Substitutions in a nanobody modelled against a HotDog ACOT-type domain-containing protein

The target was a HotDog ACOT-type domain-containing protein, modelled with this sequence: MAKSPHDHSELPDPADLGILTTAMPADTNPSGDIFGGWLMSQMDLAAGNIAARVSKGRVATIAVDGMVFLTPVQVGDEVTVYAKLVSVGRTSMKMKVDAYRRPREGEEKTRVTEGIFTFVAIDDMGRPRPVQG

The starting nanobody, numbered sequentially rather than by an antibody scheme, was: EVQLVESGGGVVQPGGSLRLSCAASGFNILLYAMSWVRQAPGKGPEWVSSIAALGGTTMYADSVKGRFTISRDNSKNTLYLQMNSLRPEDTALYYCAKDAVPDEVPERSSQGTLVTVSS

A model of the two together, with the target as the first chain:
């Protein structure tokens, strides 16, 4: 039987944790649901923070591929976003990004979104620069 | 299928302005970095400007910074390049590119739009 993606033993490495936050009423769309755009922005922030640390500077998002929305996020959920560096080019970095929700009163984390984010390292003038310098 | 259609080129005097458009179809322009690239007659392609996915961070080649502005309208799935203070050396075929890494000149997948700045 294949393991469930909700199994705690299947969570990403804690070292890859980029954001831990709570989904708030301010993060909802006009219909009162947590906005997919908000979640995508959290994923971009988490992965971008790690890319900035890896390249020791500013980064910009180049592409978001393979975005899958699996489960809705509810107001009050703890949202944890993990980003893992999977490849490094001369100026670019690819990140596997996974987002989880946990009800505030419970223990079970559920994967809600995943995607591949590609970043480029940039200098203060906004020009591409090598990741390592 | 992915398609990019450029428009807005033409003939303009030095110091003039033009706005280029790139209508995109087959993908959501918000999710990919988009670039403008130009190719002057007899020369290789030159990266001009990029706009990042999502947050929209803009990047410019030194030769155009302060004169050109890249932007997009996500509701129309369209990329723009506002070109001001045009110079004869800006004369080129301009085209847009999807998923472009600024340190690489993407393969051209569109016809482009010709800009001529006559002295």
């Amino acid at each position: 039987m294949a393991k469930s993606p909700h199994d705690h033993s299947e969570l990403p490495d804690p070292a890859d944790l980029g954001i831990l936050t709570t989904a708030m009423p301010a993060d909802t769309n006009p219909s009162g649901d947590i906005f997919g755009g908000w979640l995508m922005s959290q994923m971009d922030l988490a992965a971008g923070n790690i890319a900035a640390r890896v390249s020791k500077g500013r980064v910009a998002t180049i592409a978001v591929d393979g975005m899958v929305f699996l489960t809705p996020v509810q107001v009050g959920d703890e949202v944890t976003v993990y980003a893992k560096l999977v490849s490094v080019g001369r100026t670019s970095m690819k990140m596997k990004v996974d987002a989880y929700r946990r009800p505030r009163e419970g223990e079970e984390k559920t994967r809600v979104t995943e995607g591949i984010f590609t970043f480029v390292a940039i200098d203060d003038m906004g020009r591409p620069r090598p990741v390592q310098g | 299928e992915v398609q990019l259609v450029e428009s807005g080129g033409g003939v303009v005097q030095p110091g003039g302005s033009l706005r280029l458009s790139c209508a995109a179809s087959g993908f959501n322009i918000l999710l990919y970095a988009m670039s403008w690239v130009r190719q002057a007659p007899g020369k290789g392609p030159e990266w001009v400007s990029s706009i990042a996915a999502l947050g929209g961070t803009t990047m410019y080649a030194d030769s155009v910074k302060g004169r050109f502005t890249i932007s997009r309208d996500n509701s129309k799935n369209t990329l723009y390049l506002q070109m001001n203070s045009l110079r004869p050396e800006d004369t080129a075929l301009y085209y847009c590119a999807k998923d472009a890494v600024p340190d690489e000149v993407p393969e051209r997948s569109s016809q482009g739009t010709l800009v001529t700045v006559s002295s």

All structures and binding effects described here were predicted by computer, not measured in a laboratory.

The first mutant carried Met59Trp, at a binder position that lay against target Ala60, Ile122 and Gly126. Its predicted binding outperformed that of the starting nanobody, and it became the working design. The tryptophan kept the contacts with Ala60 and Gly126. Elsewhere, binder Ala53 gained contact with target Ile62, and binder Asp62 lost its salt bridge to target Arg127. The broad ring may have covered this meeting of strand and loop better than a flexible methionine.

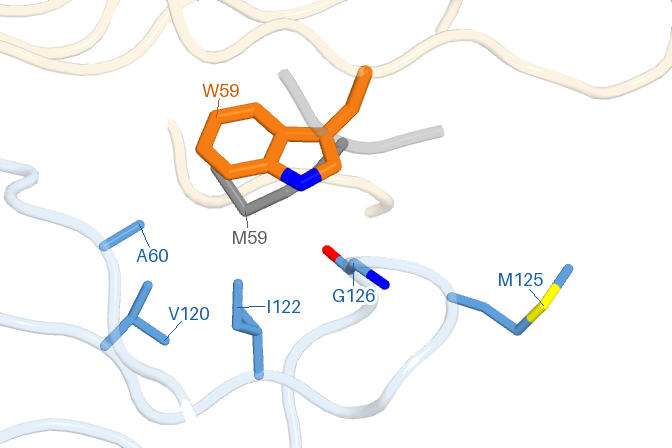
Met59Trp is shown with target Ala60, Ile122 and Gly126, with the old side chain gray, the new one orange and the target residues blue. Dashes in these pictures mark polar contacts in a single prediction; the discussion ignores those that don't recur across predictions.

Tyr32Asn+Ala53Met changed two residues along one target strand. Binder Tyr32 touched target Ala63 and hydrogen-bonded to Asp65, while binder Ala53 rested on target Thr61 and Ile62. The pair made predicted binding much weaker and was discarded. No reliable complex emerged, and the two effects could not be separated.

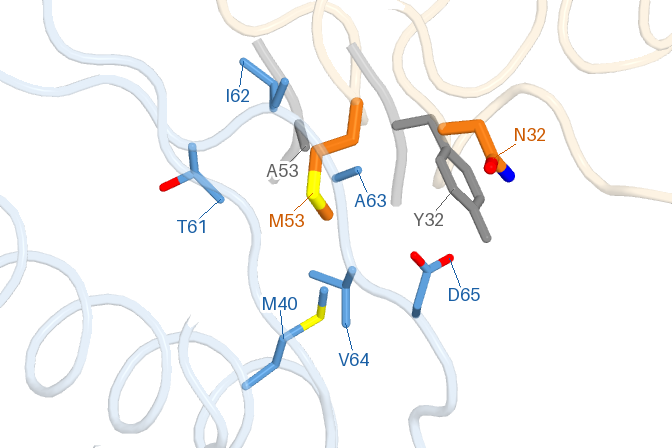
Tyr32Asn+Ala53Met is shown with target Met40 and the strand from Thr61 to Asp65.

Ala33Trp replaced a binder alanine that sat against target Ile62 and shared a backbone hydrogen bond with it. The substitution left the nanobody a far weaker binder in the prediction and was dropped. The mutant could not be placed with confidence, probably because an indole ring did not fit where the two backbones came so close.

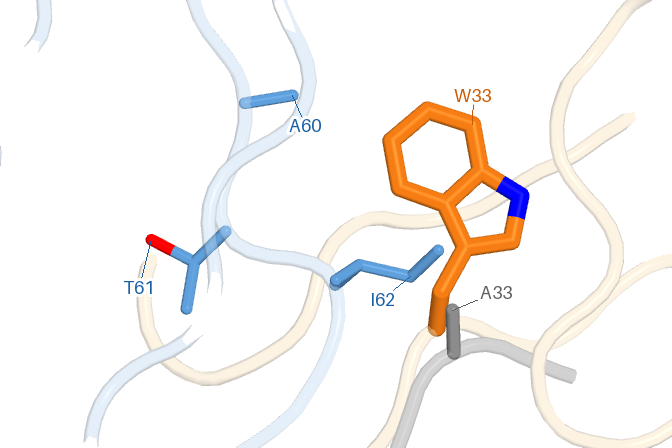
Ala33Trp is shown with target Ala60, Thr61 and Ile62.

Ala53Leu altered the binder alanine that hydrogen-bonded to the backbone of target Thr61 and also touched Ile62. In modelled binding, this mutant fell far short of the working design, so alanine stayed. No dependable binding arrangement was found, which suggested that this position had little room for a larger side chain.

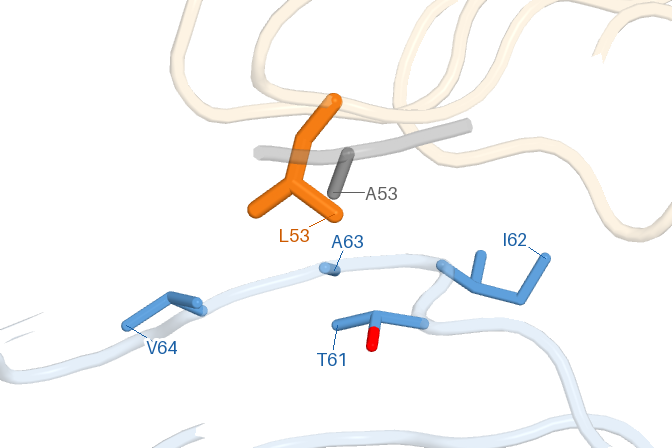
Ala53Leu is shown with target Thr61 through Val64.

Tyr32His exchanged the binder ring that contacted target Ala63 and Asp65 for a smaller one. It made predicted binding stronger and joined the working design. Histidine only grazed target Ile62 through Asp65, without the former hydrogen bond, but binder Val101 now reached target Ile62 and Val120. The smaller polar ring may have allowed the neighbouring binder loop to settle closer.

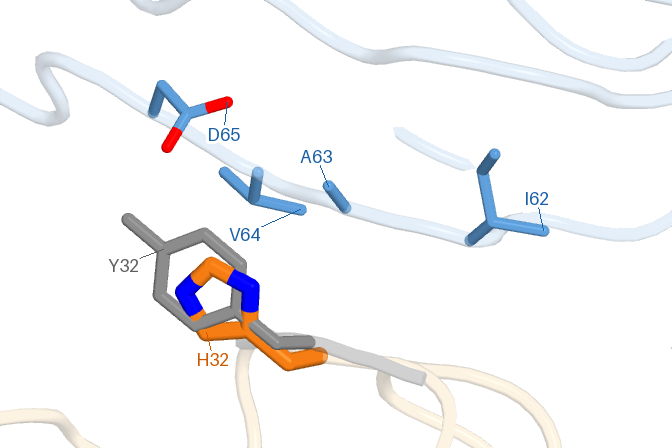
Tyr32His is shown with target Ile62 through Asp65.

Ala33Leu put a branched side chain where the binder's methyl group had met target Ile62. It was predicted to leave a much weaker binder and was rejected. Leucine preserved both the backbone hydrogen bond and the contact with Ile62. However, binder Ala53 lost target Ile62, and binder Val101 lost target Ile62 and Val120. The added bulk apparently held the surrounding surfaces apart.

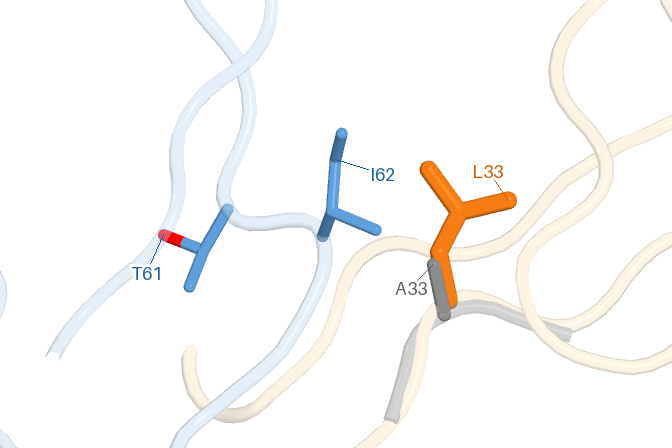
Ala33Leu is shown with target Thr61 and Ile62.

His32Met+Ala33Tyr replaced both the histidine that skimmed target Ile62 through Asp65 and the alanine paired with target Ile62. The mutant was predicted to underperform the working design by a wide margin and was set aside. It gave no trustworthy complex. Crowding at binder position 33 would agree with the tryptophan and leucine results, although the methionine could also have contributed.

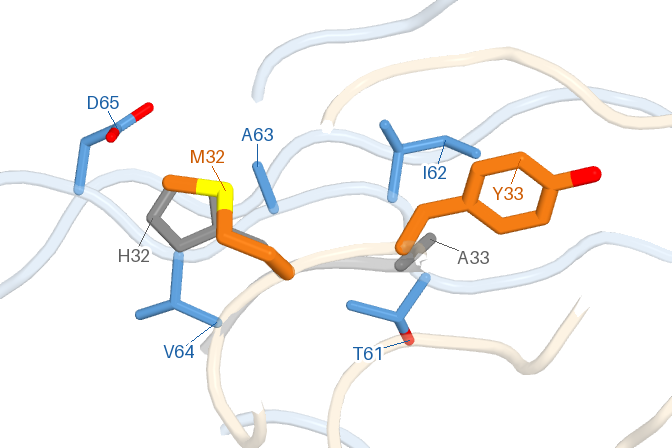
His32Met+Ala33Tyr is shown with target Thr61 through Asp65.

Leu54Gly removed a binder side chain that nestled among target Met40, Asp44, Val64 and Phe117. This made computed binding far weaker, and leucine was retained. The nanobody no longer had a well-defined position on the target. Glycine probably left a largely hydrophobic patch between helix and strands uncovered, and it may also have loosened the binder loop.

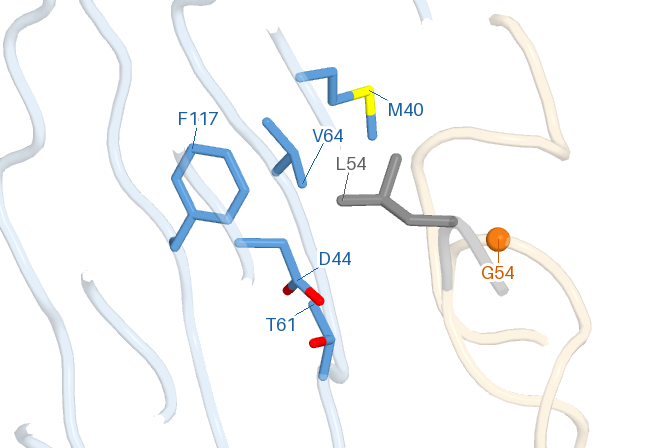
Leu54Gly is shown with target Met40, Asp44, Val64 and Phe117.

Ala52Phe+Pro102Val changed two lightly engaged binder residues: Ala52 brushed target Thr61, and Pro102 brushed the target loop from Gly126 to Pro128. Together they left the nanobody a stronger predicted binder, and both were carried forward. Phe52 lay against target Ala60 and Val120, and Val102 against target Gly126 and Arg127. Binder Trp59 traded target Ala60 for Arg58, Asp124 and Met125, while binder Ala53 and Val101 lost target Ile62 and Val120, respectively. Fuller coverage of the nonpolar strand surface and adjoining loop probably outweighed those losses, though the gain could be assigned only to the pair.

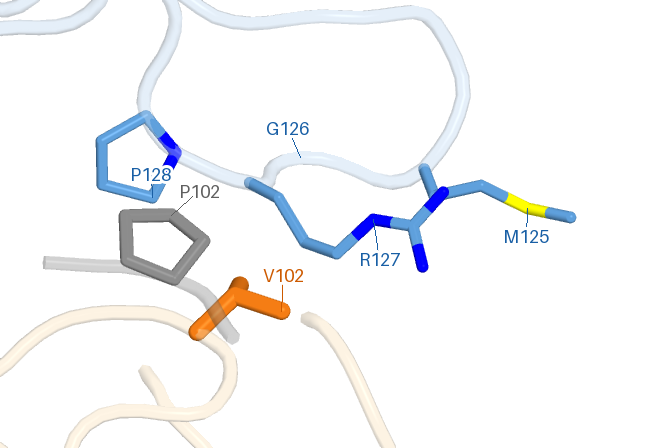
Pro102Val is shown with target Met125 through Pro128.

His32Val placed a short, nonpolar side chain where histidine had lightly touched target Ile62 through Asp65. The mutant's predicted binding fell far below that of the working design, which kept histidine. Valine grazed only target Ile62 and Ala63, although binder Ala53 regained Ile62. Unlike tyrosine or histidine, valine offered no polar group toward Asp65, but the modest contact changes did not fully explain so large a loss.

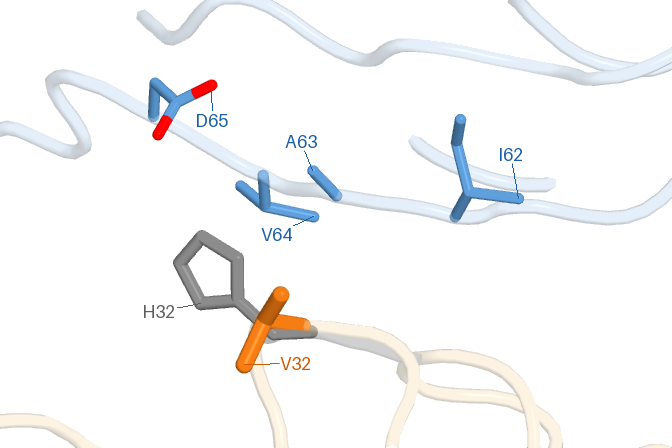
His32Val is shown with target Ile62 through Asp65.

Gly55Arg added a long, charged side chain at a binder position with no consistent target contact. It made modelled binding stronger and entered the working design. The arginine formed a salt bridge with Asp44 on a target helix. The likely benefit was a favorable charge pair just beside the patch occupied by binder Leu54.

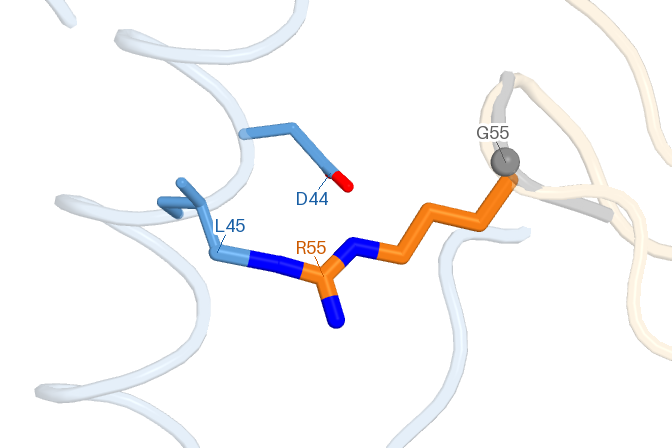
Gly55Arg is shown with target Asp44 and Leu45.

Phe52Leu shrank the binder side chain that spanned target Ala60 and Val120. It left a weaker binder in the prediction and was not kept. Leucine still met Ala60 but no longer reached Val120, suggesting that this surface called for the reach of the aromatic ring as well as hydrophobicity.

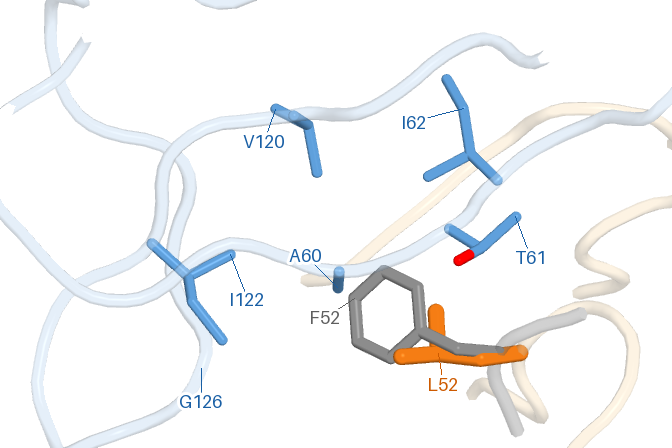
Phe52Leu is shown with target Ala60, Ile62, Val120 and Ile122.

Trp59Met restored the original residue where tryptophan now contacted target Arg58, Asp124, Met125 and Gly126. The mutant underperformed the working design in predicted binding, so tryptophan remained. Methionine held only Gly126. Binder Val102 shifted from target Gly126 to Pro128, and binder Asp103 lost target Arg127. New contacts from binder Leu31 to target Met40 and from binder Ala53 to target Ile62 apparently did not make up for the thinner coverage of the loop.

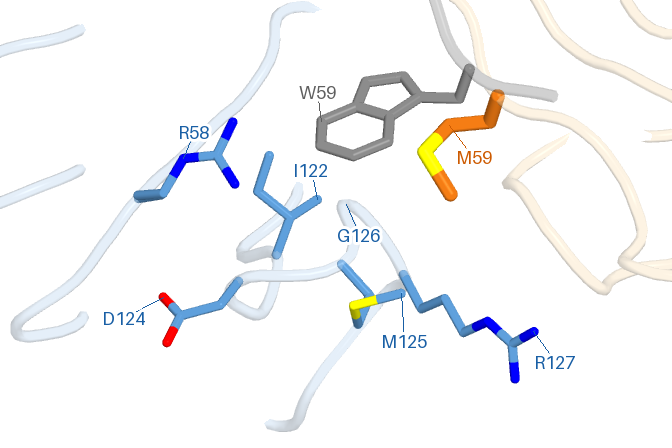
Trp59Met is shown with target Arg58, Ile122 and Asp124 through Arg127.

His32Arg introduced a positive charge where histidine skimmed target Ile62 through Asp65. It made no appreciable difference to predicted binding, and histidine stayed. Arginine rested on target Ala63 and formed a salt bridge with Asp65, while binder Phe52 and Ala53 both gained target Ile62. The cost of ordering and desolvating a long, charged side chain may have cancelled these gains.

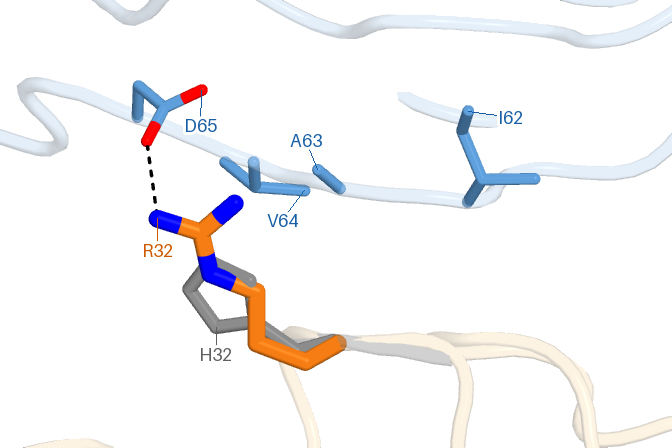
His32Arg is shown with target Ile62 through Asp65.

Arg55Lys replaced the binder's salt-bridge partner for target Asp44 with another basic residue. It left the nanobody about as good a binder in the prediction, and the working design kept arginine. Lysine made only slight contact with Asp44, so a nearby positive charge may have mattered more than a precisely formed bridge.

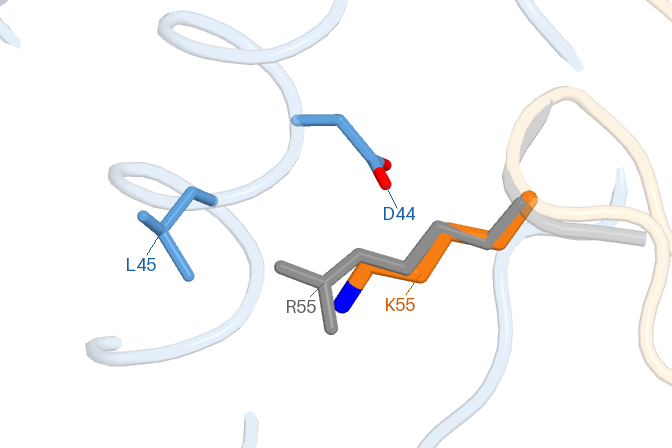
Arg55Lys is shown with target Asp44 and Leu45.

Val101Trp enlarged a binder residue that touched target Ile62 and Pro128. The mutant's computed binding trailed that of the working design, and valine was retained. Tryptophan kept both contacts and added target Val120, but binder Phe52 moved from Val120 to target Ile62. The two rings may have competed for the same surface.

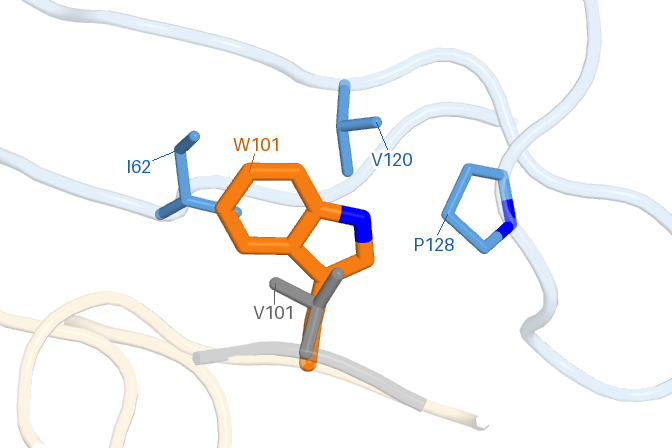
Val101Trp is shown with target Ile62, Val120 and Pro128.

Ala33Pro+Arg55Tyr changed the alanine hydrogen-bonded to target Ile62 and the arginine paired with target Asp44. The combination made predicted binding much weaker and was discarded. No reliable complex was obtained. Proline lacks a backbone amide hydrogen and could have disrupted the strand pairing, while tyrosine removed the positive charge, but their shares of the loss were unknown.

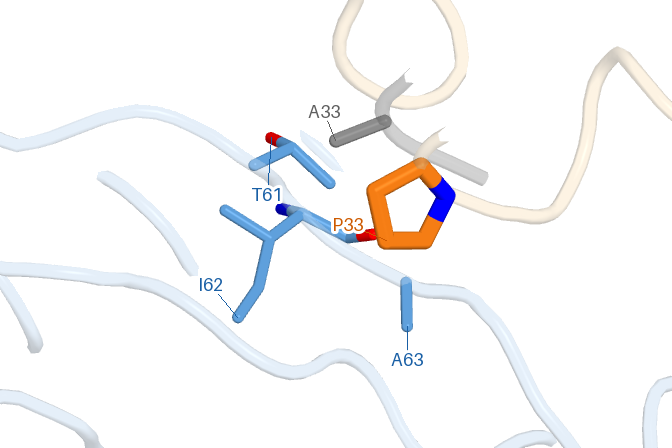
Ala33Pro is shown with target Thr61, Ile62 and Ala63.

The best design overall carried Tyr32His+Ala52Phe+Gly55Arg+Met59Trp+Pro102Val. It was predicted to bind far better than the starting nanobody, with a confidently modelled interface. Its sequence was: EVQLVESGGGVVQPGGSLRLSCAASGFNILLHAMSWVRQAPGKGPEWVSSIFALRGTTWYADSVKGRFTISRDNSKNTLYLQMNSLRPEDTALYYCAKDAVVDEVPERSSQGTLVTVSS

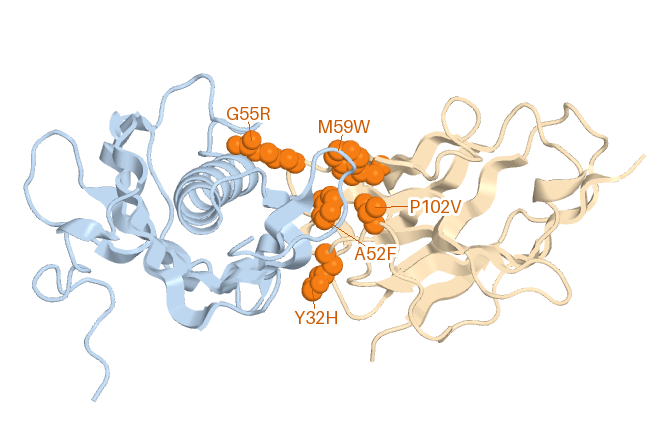
The whole final complex is shown with the target pale blue, the binder pale orange and the side chains that differ from the start as orange spheres.

The predictions favored a binder that lay close along the target strand, with backbone hydrogen bonds from binder Leu31, Ala33 and Ala53 to target Val64, Ile62 and Thr61, respectively. Small alanines suited positions 33 and 53. Larger hydrophobic side chains belonged around this pairing: binder Leu54 against target Val64 and Phe117, binder Phe52 across target Ala60 and Val120, and binder Trp59 over target Arg58 and the Asp124 to Gly126 loop. Binder Val101, Val102 and Asp103 continued the contact along target Gly126 to Pro128, although Val102 was never tested alone and Asp103 was never varied.

Near the target's acidic residues, the predictions favored arginine or lysine at binder position 55, facing Asp44, and histidine or arginine at binder position 32, facing Asp65. They argued against added bulk at binder positions 33 and 53, tryptophan at 101, valine at 32, and trimming the side chains at 52, 54 or 59.